Reshaping a minibinder against a bacterial phosphatase

A cysteine, the only one in the target sequence, sits in a loop beside an arginine, a serine and a glycine. That loop and its surroundings form our site on a TIGR01244 family phosphatase from Parahaliea mediterranea. All the structures and effects on binding here are a model's predictions, and none has been measured.

The target: MNIVELAPGVGASEQIDPRDMPAIAAAGYKVVLNNRPDGEVPGQPGSAEIAAAAAAHGLEYRYLPVTAMNFPGAALADVAAAFDGDGPVLAYCRSGTRSTNLWVVSRPAGERADARERARQLGYDLSMADRLLAGH

The starting binder, 84 residues long: SEEERRLRRILRRLRRAIRRYERIERNAGRMSEEERERRLEEVYEEFSKLNGDLLDPKMYELAKRAGLEKEFKELFYAFDAKYY

The predicted pose of the binder on its target:
């Protein structure tokens, strides 16, 4: 499992496994944010299974599934609340890309350019965020 | 129309790329992980080339007008699950 730091207290990763929870907790994360809809591929750990593993390690679990078709999948205020809660957040999807795009669009307007540039430098495809923010 | 022909071309390329992805994964046990990743890289490059058009709201609206909404959504969801 590879965690990419988007900002202090905000990590992104590809799909996690219940067995990753000890390492996630040891890294200081308090919230696991799942942005990957259940059932995308055979053998994908489901929301319920991840939620149970998070709870066993004292981590809060949040499920805000999103696809490129329905991006951002929830009200931006709810997405922001998920990232801006009272503890470090690890967000994941298949590759971390959807989670990272959600983080960018959920930043206050004055912070989005810096957040976008950070995500670009980390190598993420930002097409979803760019399309949403273009307003066209 | 030219727009409709372009849309149909995009969907054909997308379907071919999705089928290529699925074929590589079906055969994954018969190749090294390095070879699997190398073959998938070509598919990801094709996905990347199609991505801009697929995310364009005008393309989805065209699909609806052309009677292709069901096919567009089916292929888009398969693409999304593999690329993002």
């Amino acid at each position: 499992m590879n965690i990419v730091e988007l900002a202090p207290g905000v990590g992104a990763s590809e799909q996690i496994d219940p067995r990753d929870m000890p390492a996630i907790a040891a890294a200081g994360y308090k919230v696991v944010l799942n942005n990957r809809p259940d059932g995308e591929v055979p053998g994908q750990p489901g929301s319920a299974e991840i939620a149970a593993a998070a709870a066993a390690h004292g981590l809060e679990y949040r499920y805000l599934p999103v696809t490129a078709m329905n991006f951002p999948g929830a009200a931006l205020a709810d997405v922001a609340a998920a990232f801006d809660g009272d503890g470090p957040v690890l967000a994941y999807c298949r590759s971390g890309t959807r989670s990272t795009n959600l983080w960018v669009v959920s930043r206050p307007a004055g912070e989005r350019a810096d957040a976008r540039e950070r995500a670009r430098q980390l190598g993420y495809d930002l097409s979803m965020a760019d399309r949403l923010l273009a307003g066209h | 129309s030219e727009e409709e022909r372009r849309l149909r071309r995009i969907l054909r390329r997308l379907r071919r790329a999705i089928r290529r992805y699925e074929r590589i994964e079906r055969n994954a046990g018969r190749m090294s992980e390095e070879e699997r990743e190398r073959r998938l890289e070509e598919v990801y490059e094709e996905f990347s080339k199609l991505n801009g058009d697929l995310l364009d709201p005008k393309m989805y609206e065209l699909a609806k007008r052309a009677g292709l909404e069901k096919e567009f959504k089916e292929l888009f969801y398969a693409f999304d699950a593999k690329y993002y």

The binder faces the target with its second and fourth helices and its C-terminal tip. Each candidate mutates the working design, meaning the best binder so far, and is compared with it.

The first candidate is F76Y, in the fourth helix, where the phenylalanine rests against the target's A68 and M69. Bearing this substitution, the binder is predicted to bind less strongly. No reliable pose emerges, but the added hydroxyl may be unwelcome beside these nonpolar side chains.

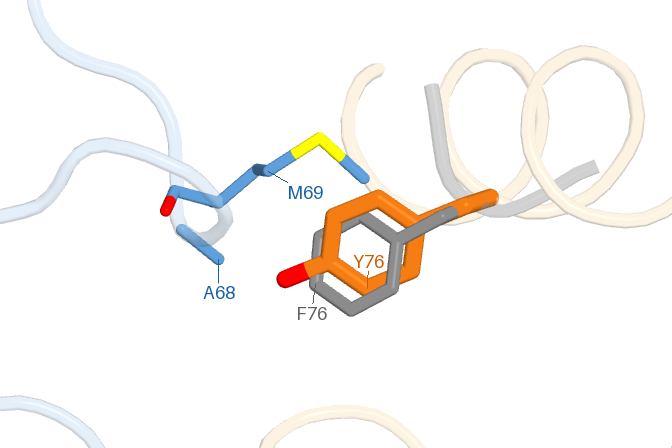
F76Y by the target's A68 and M69, with the old side chain gray, the new one orange and target residues blue. These views use one predicted model apiece and draw its polar contacts as dashes; the text follows the consensus of the predictions, so the two can differ.

F76M replaces the same ring with a flexible, nonpolar chain. Predicted affinity increases, and this becomes the working design. M76 touches only the target's M69, while the binder's L55 gains contact with A68 and its Y60 with M69. The slimmer side chain probably lets its neighbors settle closer.

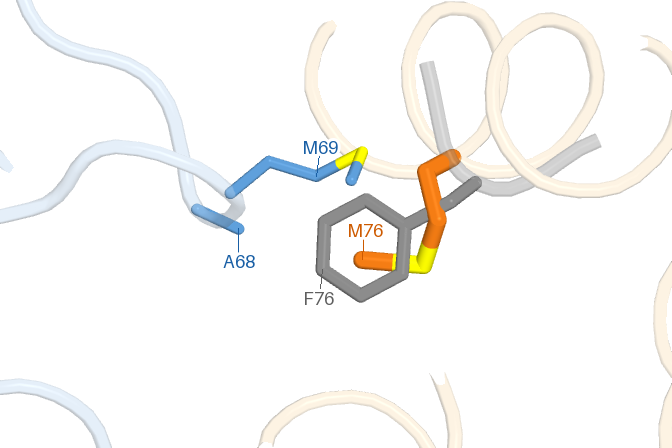
F76M with the target's A68 and M69.

Next come K49G, N51I and K82Y together. K49 has no steady partner, N51 hydrogen bonds to the target's S127, and K82's backbone bonds to the target's R94. After these mutations, the binder is expected to hold on more tightly, so all three carry forward. G49 still has no partner, I51 grazes the target's D125 and S127, and Y82 keeps the backbone bond. The hydrogen bond to D125 passes from the binder's Y83 to its Y84. No single mutation can take the credit.

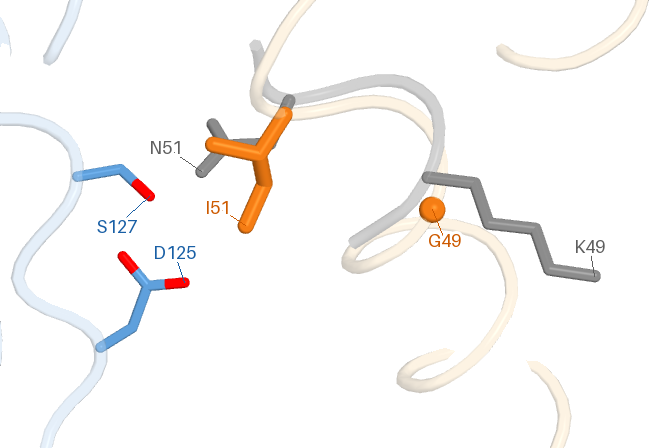
N51I and K49G with the target's D125 and S127.

L55I, Y82W and Y84H form the next candidate. L55 lies against the target's S127 and M128, and Y82 has its backbone bond to R94. The terminal Y84 nestles among the target's A68, T97, R98, D125 and M128, hydrogen bonding to S95 and D125. With these substitutions, predicted binding is far weaker. There is no trustworthy pose to show which is responsible.

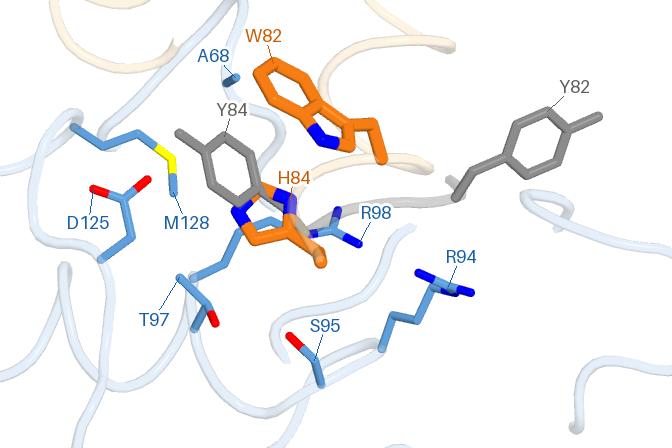
Y84H and Y82W with target residues including R94, S95, R98 and M128.

Another candidate combines D56N, F72E and Y84W. D56 brushes the target's R131, F72 leans on its M69, and Y84 fills the pocket just described. Computed affinity falls sharply. W84 keeps the pocket contacts, though the bond to D125 returns to the binder's Y83, and neither N56 nor E72 has a steady partner. Putting a charge beside methionine is a plausible cause, but this mixture cannot prove it.

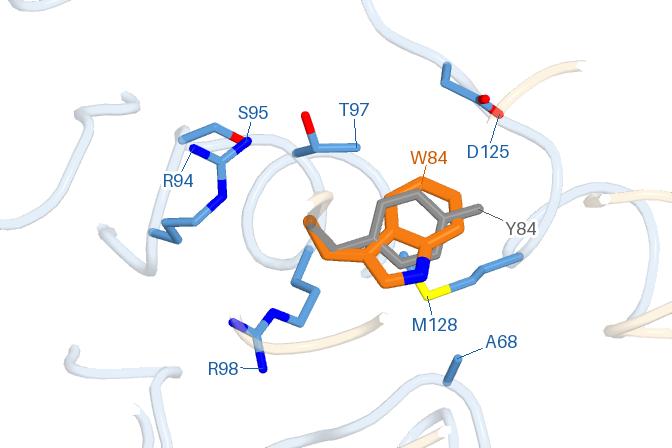
Y84W with target residues including A68, T97, R98 and M128.

Y84L changes only the terminal tyrosine, with its pocket contacts and its bonds to the target's S95 and D125. After this mutation, the modelled grip is far tighter, and the working design takes the leucine. L84 fits against the target's A68, T97, R98 and M128, and its backbone bonds to S95 and R98. The binder's Y83 regains its bond to D125, and I51 now presses against D125 and S127. A compact nonpolar side chain seems to fill the pocket while leaving D125 to its neighbors.

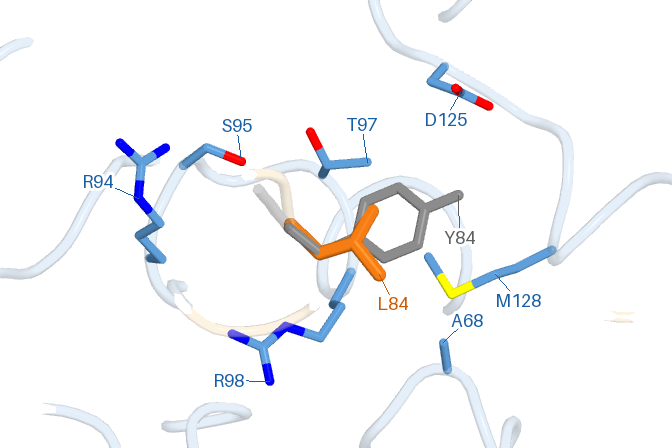
Y84L with target residues including A68, S95, T97, R98 and M128.

L55M, F72L and Y83W arrive together. L55 touches the target's A68, S127 and M128, F72 touches M69, and Y83 lies against D125 and bonds to it. Bearing these three, the binder is predicted to bind much less strongly. M55 shifts to the target's R131, L72 only skims M69, and W83 makes a backbone bond to S95. The binder's Y44 picks up D125, but I51 loses its packing. With three anchors disturbed at once, the blame may be shared.

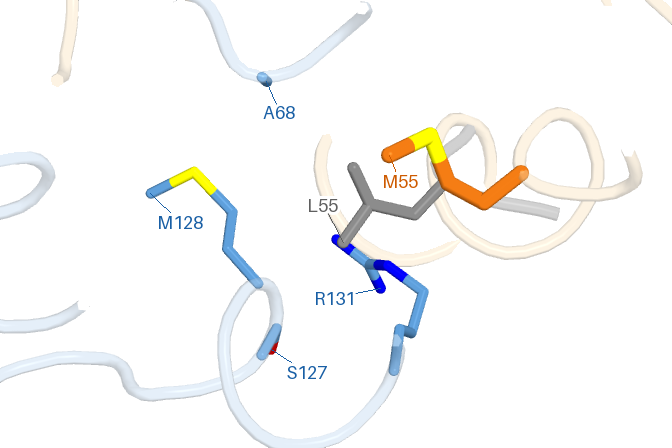
L55M with the target's A68, S127, M128 and R131.

Then come G52Y, L55S and L84Q. G52 has a backbone bond to the target's R131, while both leucines touch its A68 and M128. Predicted affinity decreases. Y52 adds packing on the target's S127 and R131, and the binder's D56 forms a salt bridge with R131. However, S55 and Q84 both lose A68, and Y83 lets go of D125. The new contacts apparently cannot make up for two leucines turning polar.

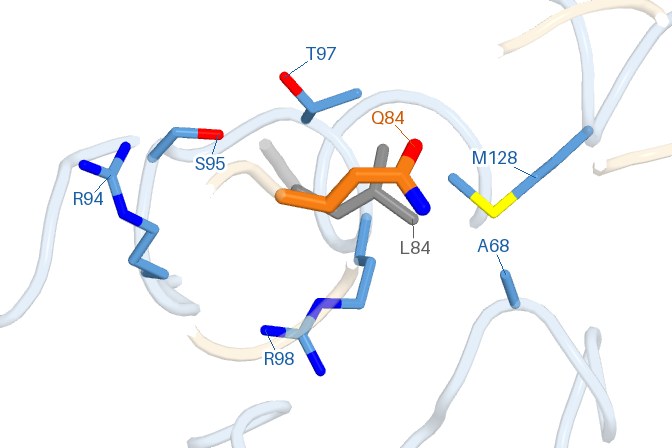
L84Q with target residues including A68, S95, T97, R98 and M128.

L55Q alone alters the leucine spanning the target's A68, S127 and M128. After it, the binder is expected to hold on more loosely. Q55 hydrogen bonds to the backbones of A68 and M128, and the binder's D56 pairs with R131, but I51 slips off D125 and K73 off M69. Extra hydrogen bonds need not help: burying an amide means stripping away its water, a cost leucine avoids.

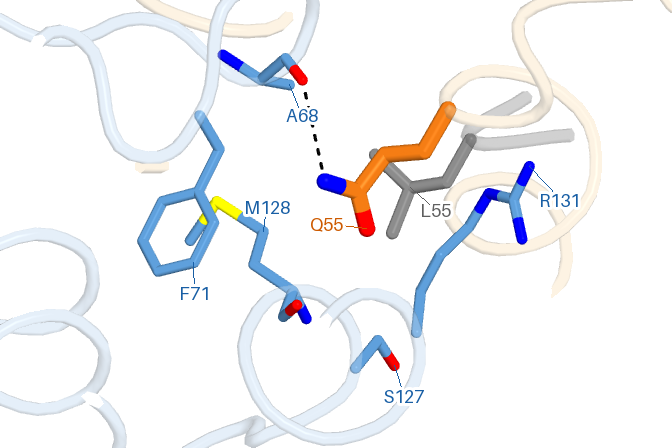
L55Q with target residues including A68, S127, M128 and R131.

R36Y replaces a second-helix arginine of the binder that has no steady target contact. With this substitution, predicted binding is about unchanged, and the working design stays. Y36 finds no partner either, which likely explains the indifference, although the binder's D80 loses its backbone bond to the target's R98.

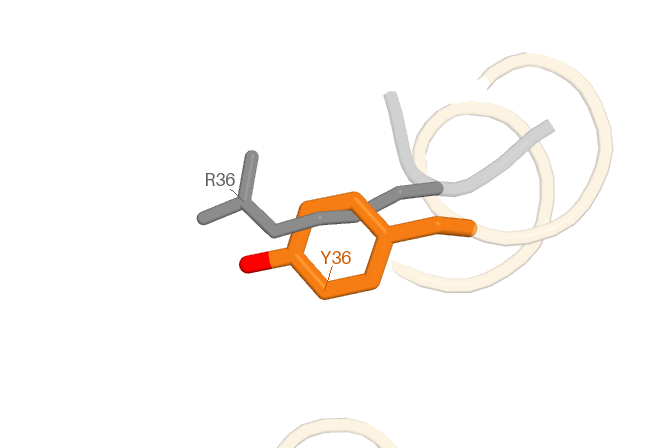
The binder's R36Y, with no target residue close enough to draw.

Y83D replaces the tyrosine that packs against and hydrogen bonds to the target's D125. Computed affinity drops steeply, and the model finds no dependable pose. Presumably the aspartate both removes a hydrogen bond donor and sets one negative charge against another.

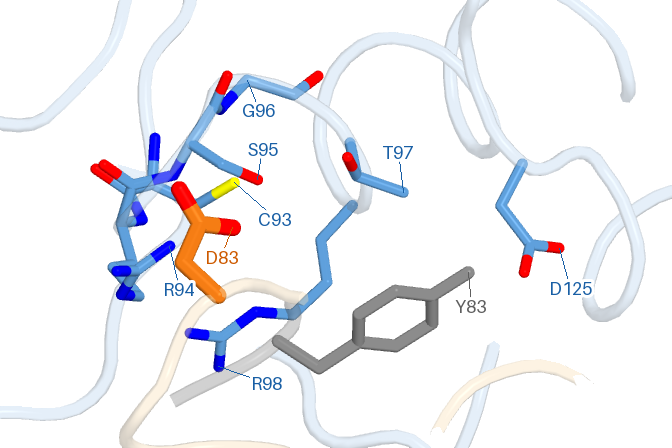
Y83D laid onto the earlier design's pose, with target residues including C93, R94, S95 and D125.

Y44F removes the hydroxyl from a tyrosine that hydrogen bonds to the target's R94. After this mutation, the predicted hold is about as tight as before, and it is not kept. F44 makes only glancing contact with R94, so that bond seems to be worth little, perhaps because water can replace it.

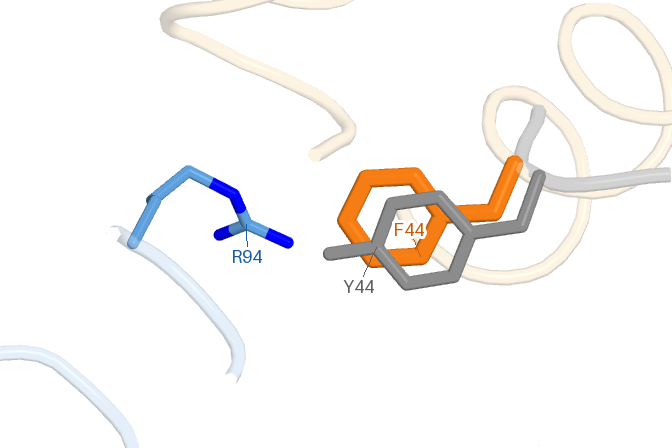
Y44F with the target's R94.

K73R changes a lysine lying against the target's M69. Bearing arginine, the binder is predicted to bind with similar strength, so lysine stays. R73 keeps the contact, probably because both residues offer a flexible hydrocarbon stretch with a charged tip.

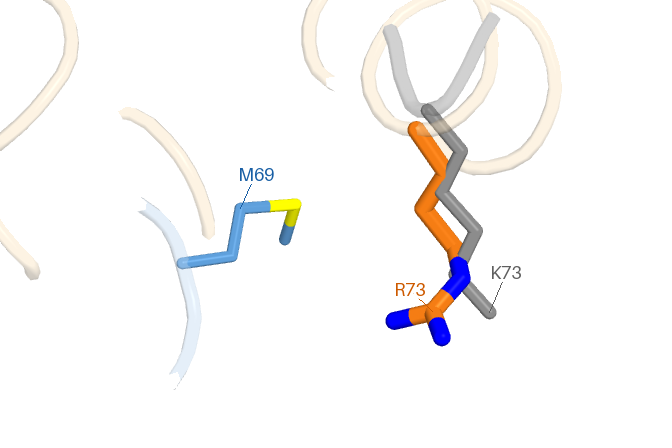
K73R with the target's M69.

D80V replaces an aspartate that touches the target's T67, hydrogen bonds to the backbone of A68, and uses its own backbone to bond to R98. It also sits near the like charge of the target's E40. Modelled affinity is greatly reduced. V80 packs against A68 and R98 but loses the bond to A68, while the binder's Y83 loses D125 and its L84 loses A68. The aspartate's bond appears to position the whole tip, outweighing any repulsion.

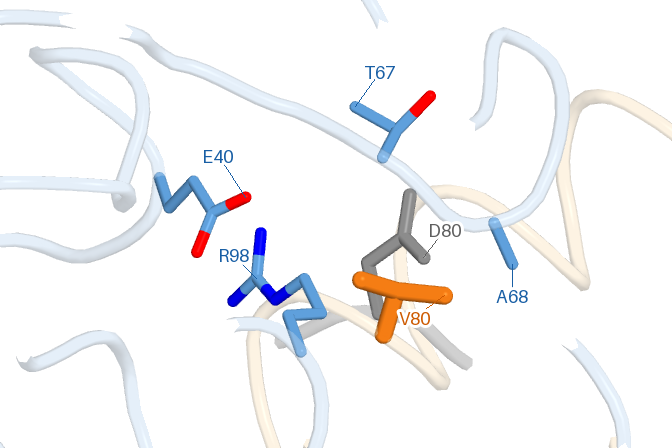
D80V with the target's E40, T67, A68 and R98.

K73F puts a ring in place of the lysine beside the target's M69. After this change, the binder is expected to hold on more loosely. F73 still touches M69 and the binder's D80 gains a salt bridge to the target's R98, but Y83 again loses D125 and L84 loses A68. A rigid ring may nudge the helix in a way that lysine and arginine do not.

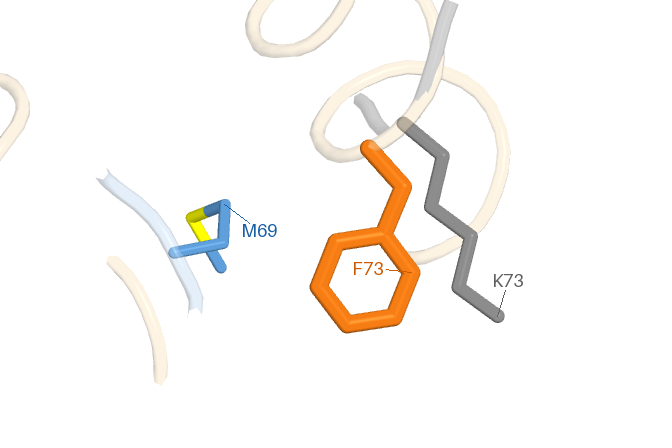
K73F with the target's M69.

S48G trims a serine that only grazes the target's D125. Predicted binding is essentially unchanged, and the mutation is left out. G48 is just as marginal a contact, suggesting that the hydroxyl contributes little.

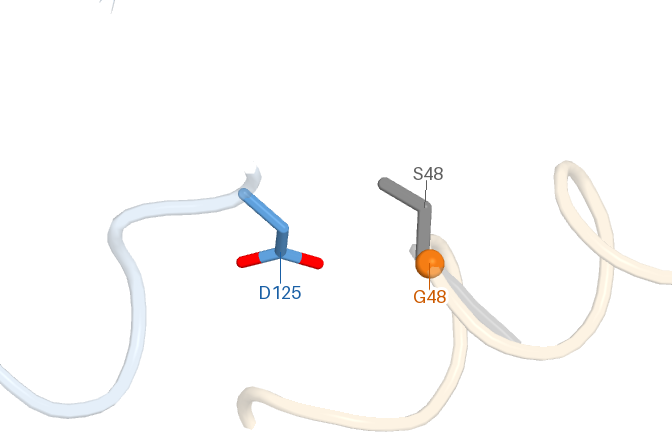
S48G with the target's D125.

The best design overall is the Y84L candidate, which also carries K49G, N51I, F76M and K82Y. It is predicted to bind far better than the start, and its interface is modelled with confidence.

Its sequence: SEEERRLRRILRRLRRAIRRYERIERNAGRMSEEERERRLEEVYEEFSGLIGDLLDPKMYELAKRAGLEKEFKELMYAFDAYYL

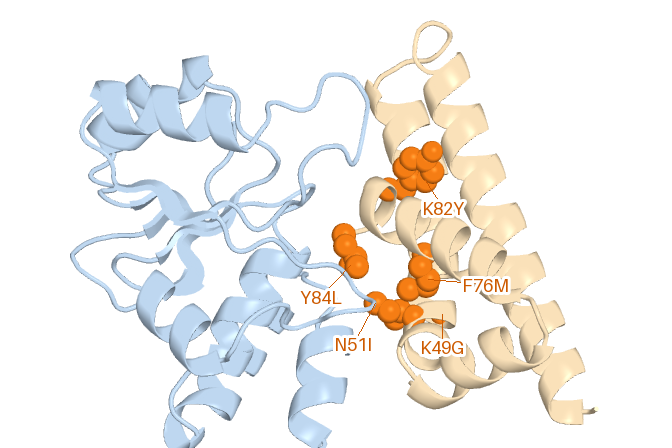
The whole final complex, with the target pale blue, the binder pale orange and side chains that differ from the start as orange spheres.

The predictions favor a binder anchored by its C-terminal tip. Position 84 does best with leucine, tucked among the target's A68, T97, R98 and M128, with its backbone bonded to S95 and R98. Position 83 favors tyrosine, a hydrogen bond donor for the target's D125, and position 80 favors an aspartate that bonds to the backbone of the target's A68.

Around that anchor, the predictions favor nonpolar packing. The binder's L55 covers the target's A68, S127 and M128, with I51 alongside on D125 and S127. The target's M69 is surrounded by the binder's Y60, F72, M76 and K73, where arginine serves about as well as lysine. Binder positions 36, 44 and 48 tolerate the mutations tried. The changes to avoid are a negative charge at 83, valine at 80, a polar side chain such as glutamine at 55, and aromatic rings at 73 or 76.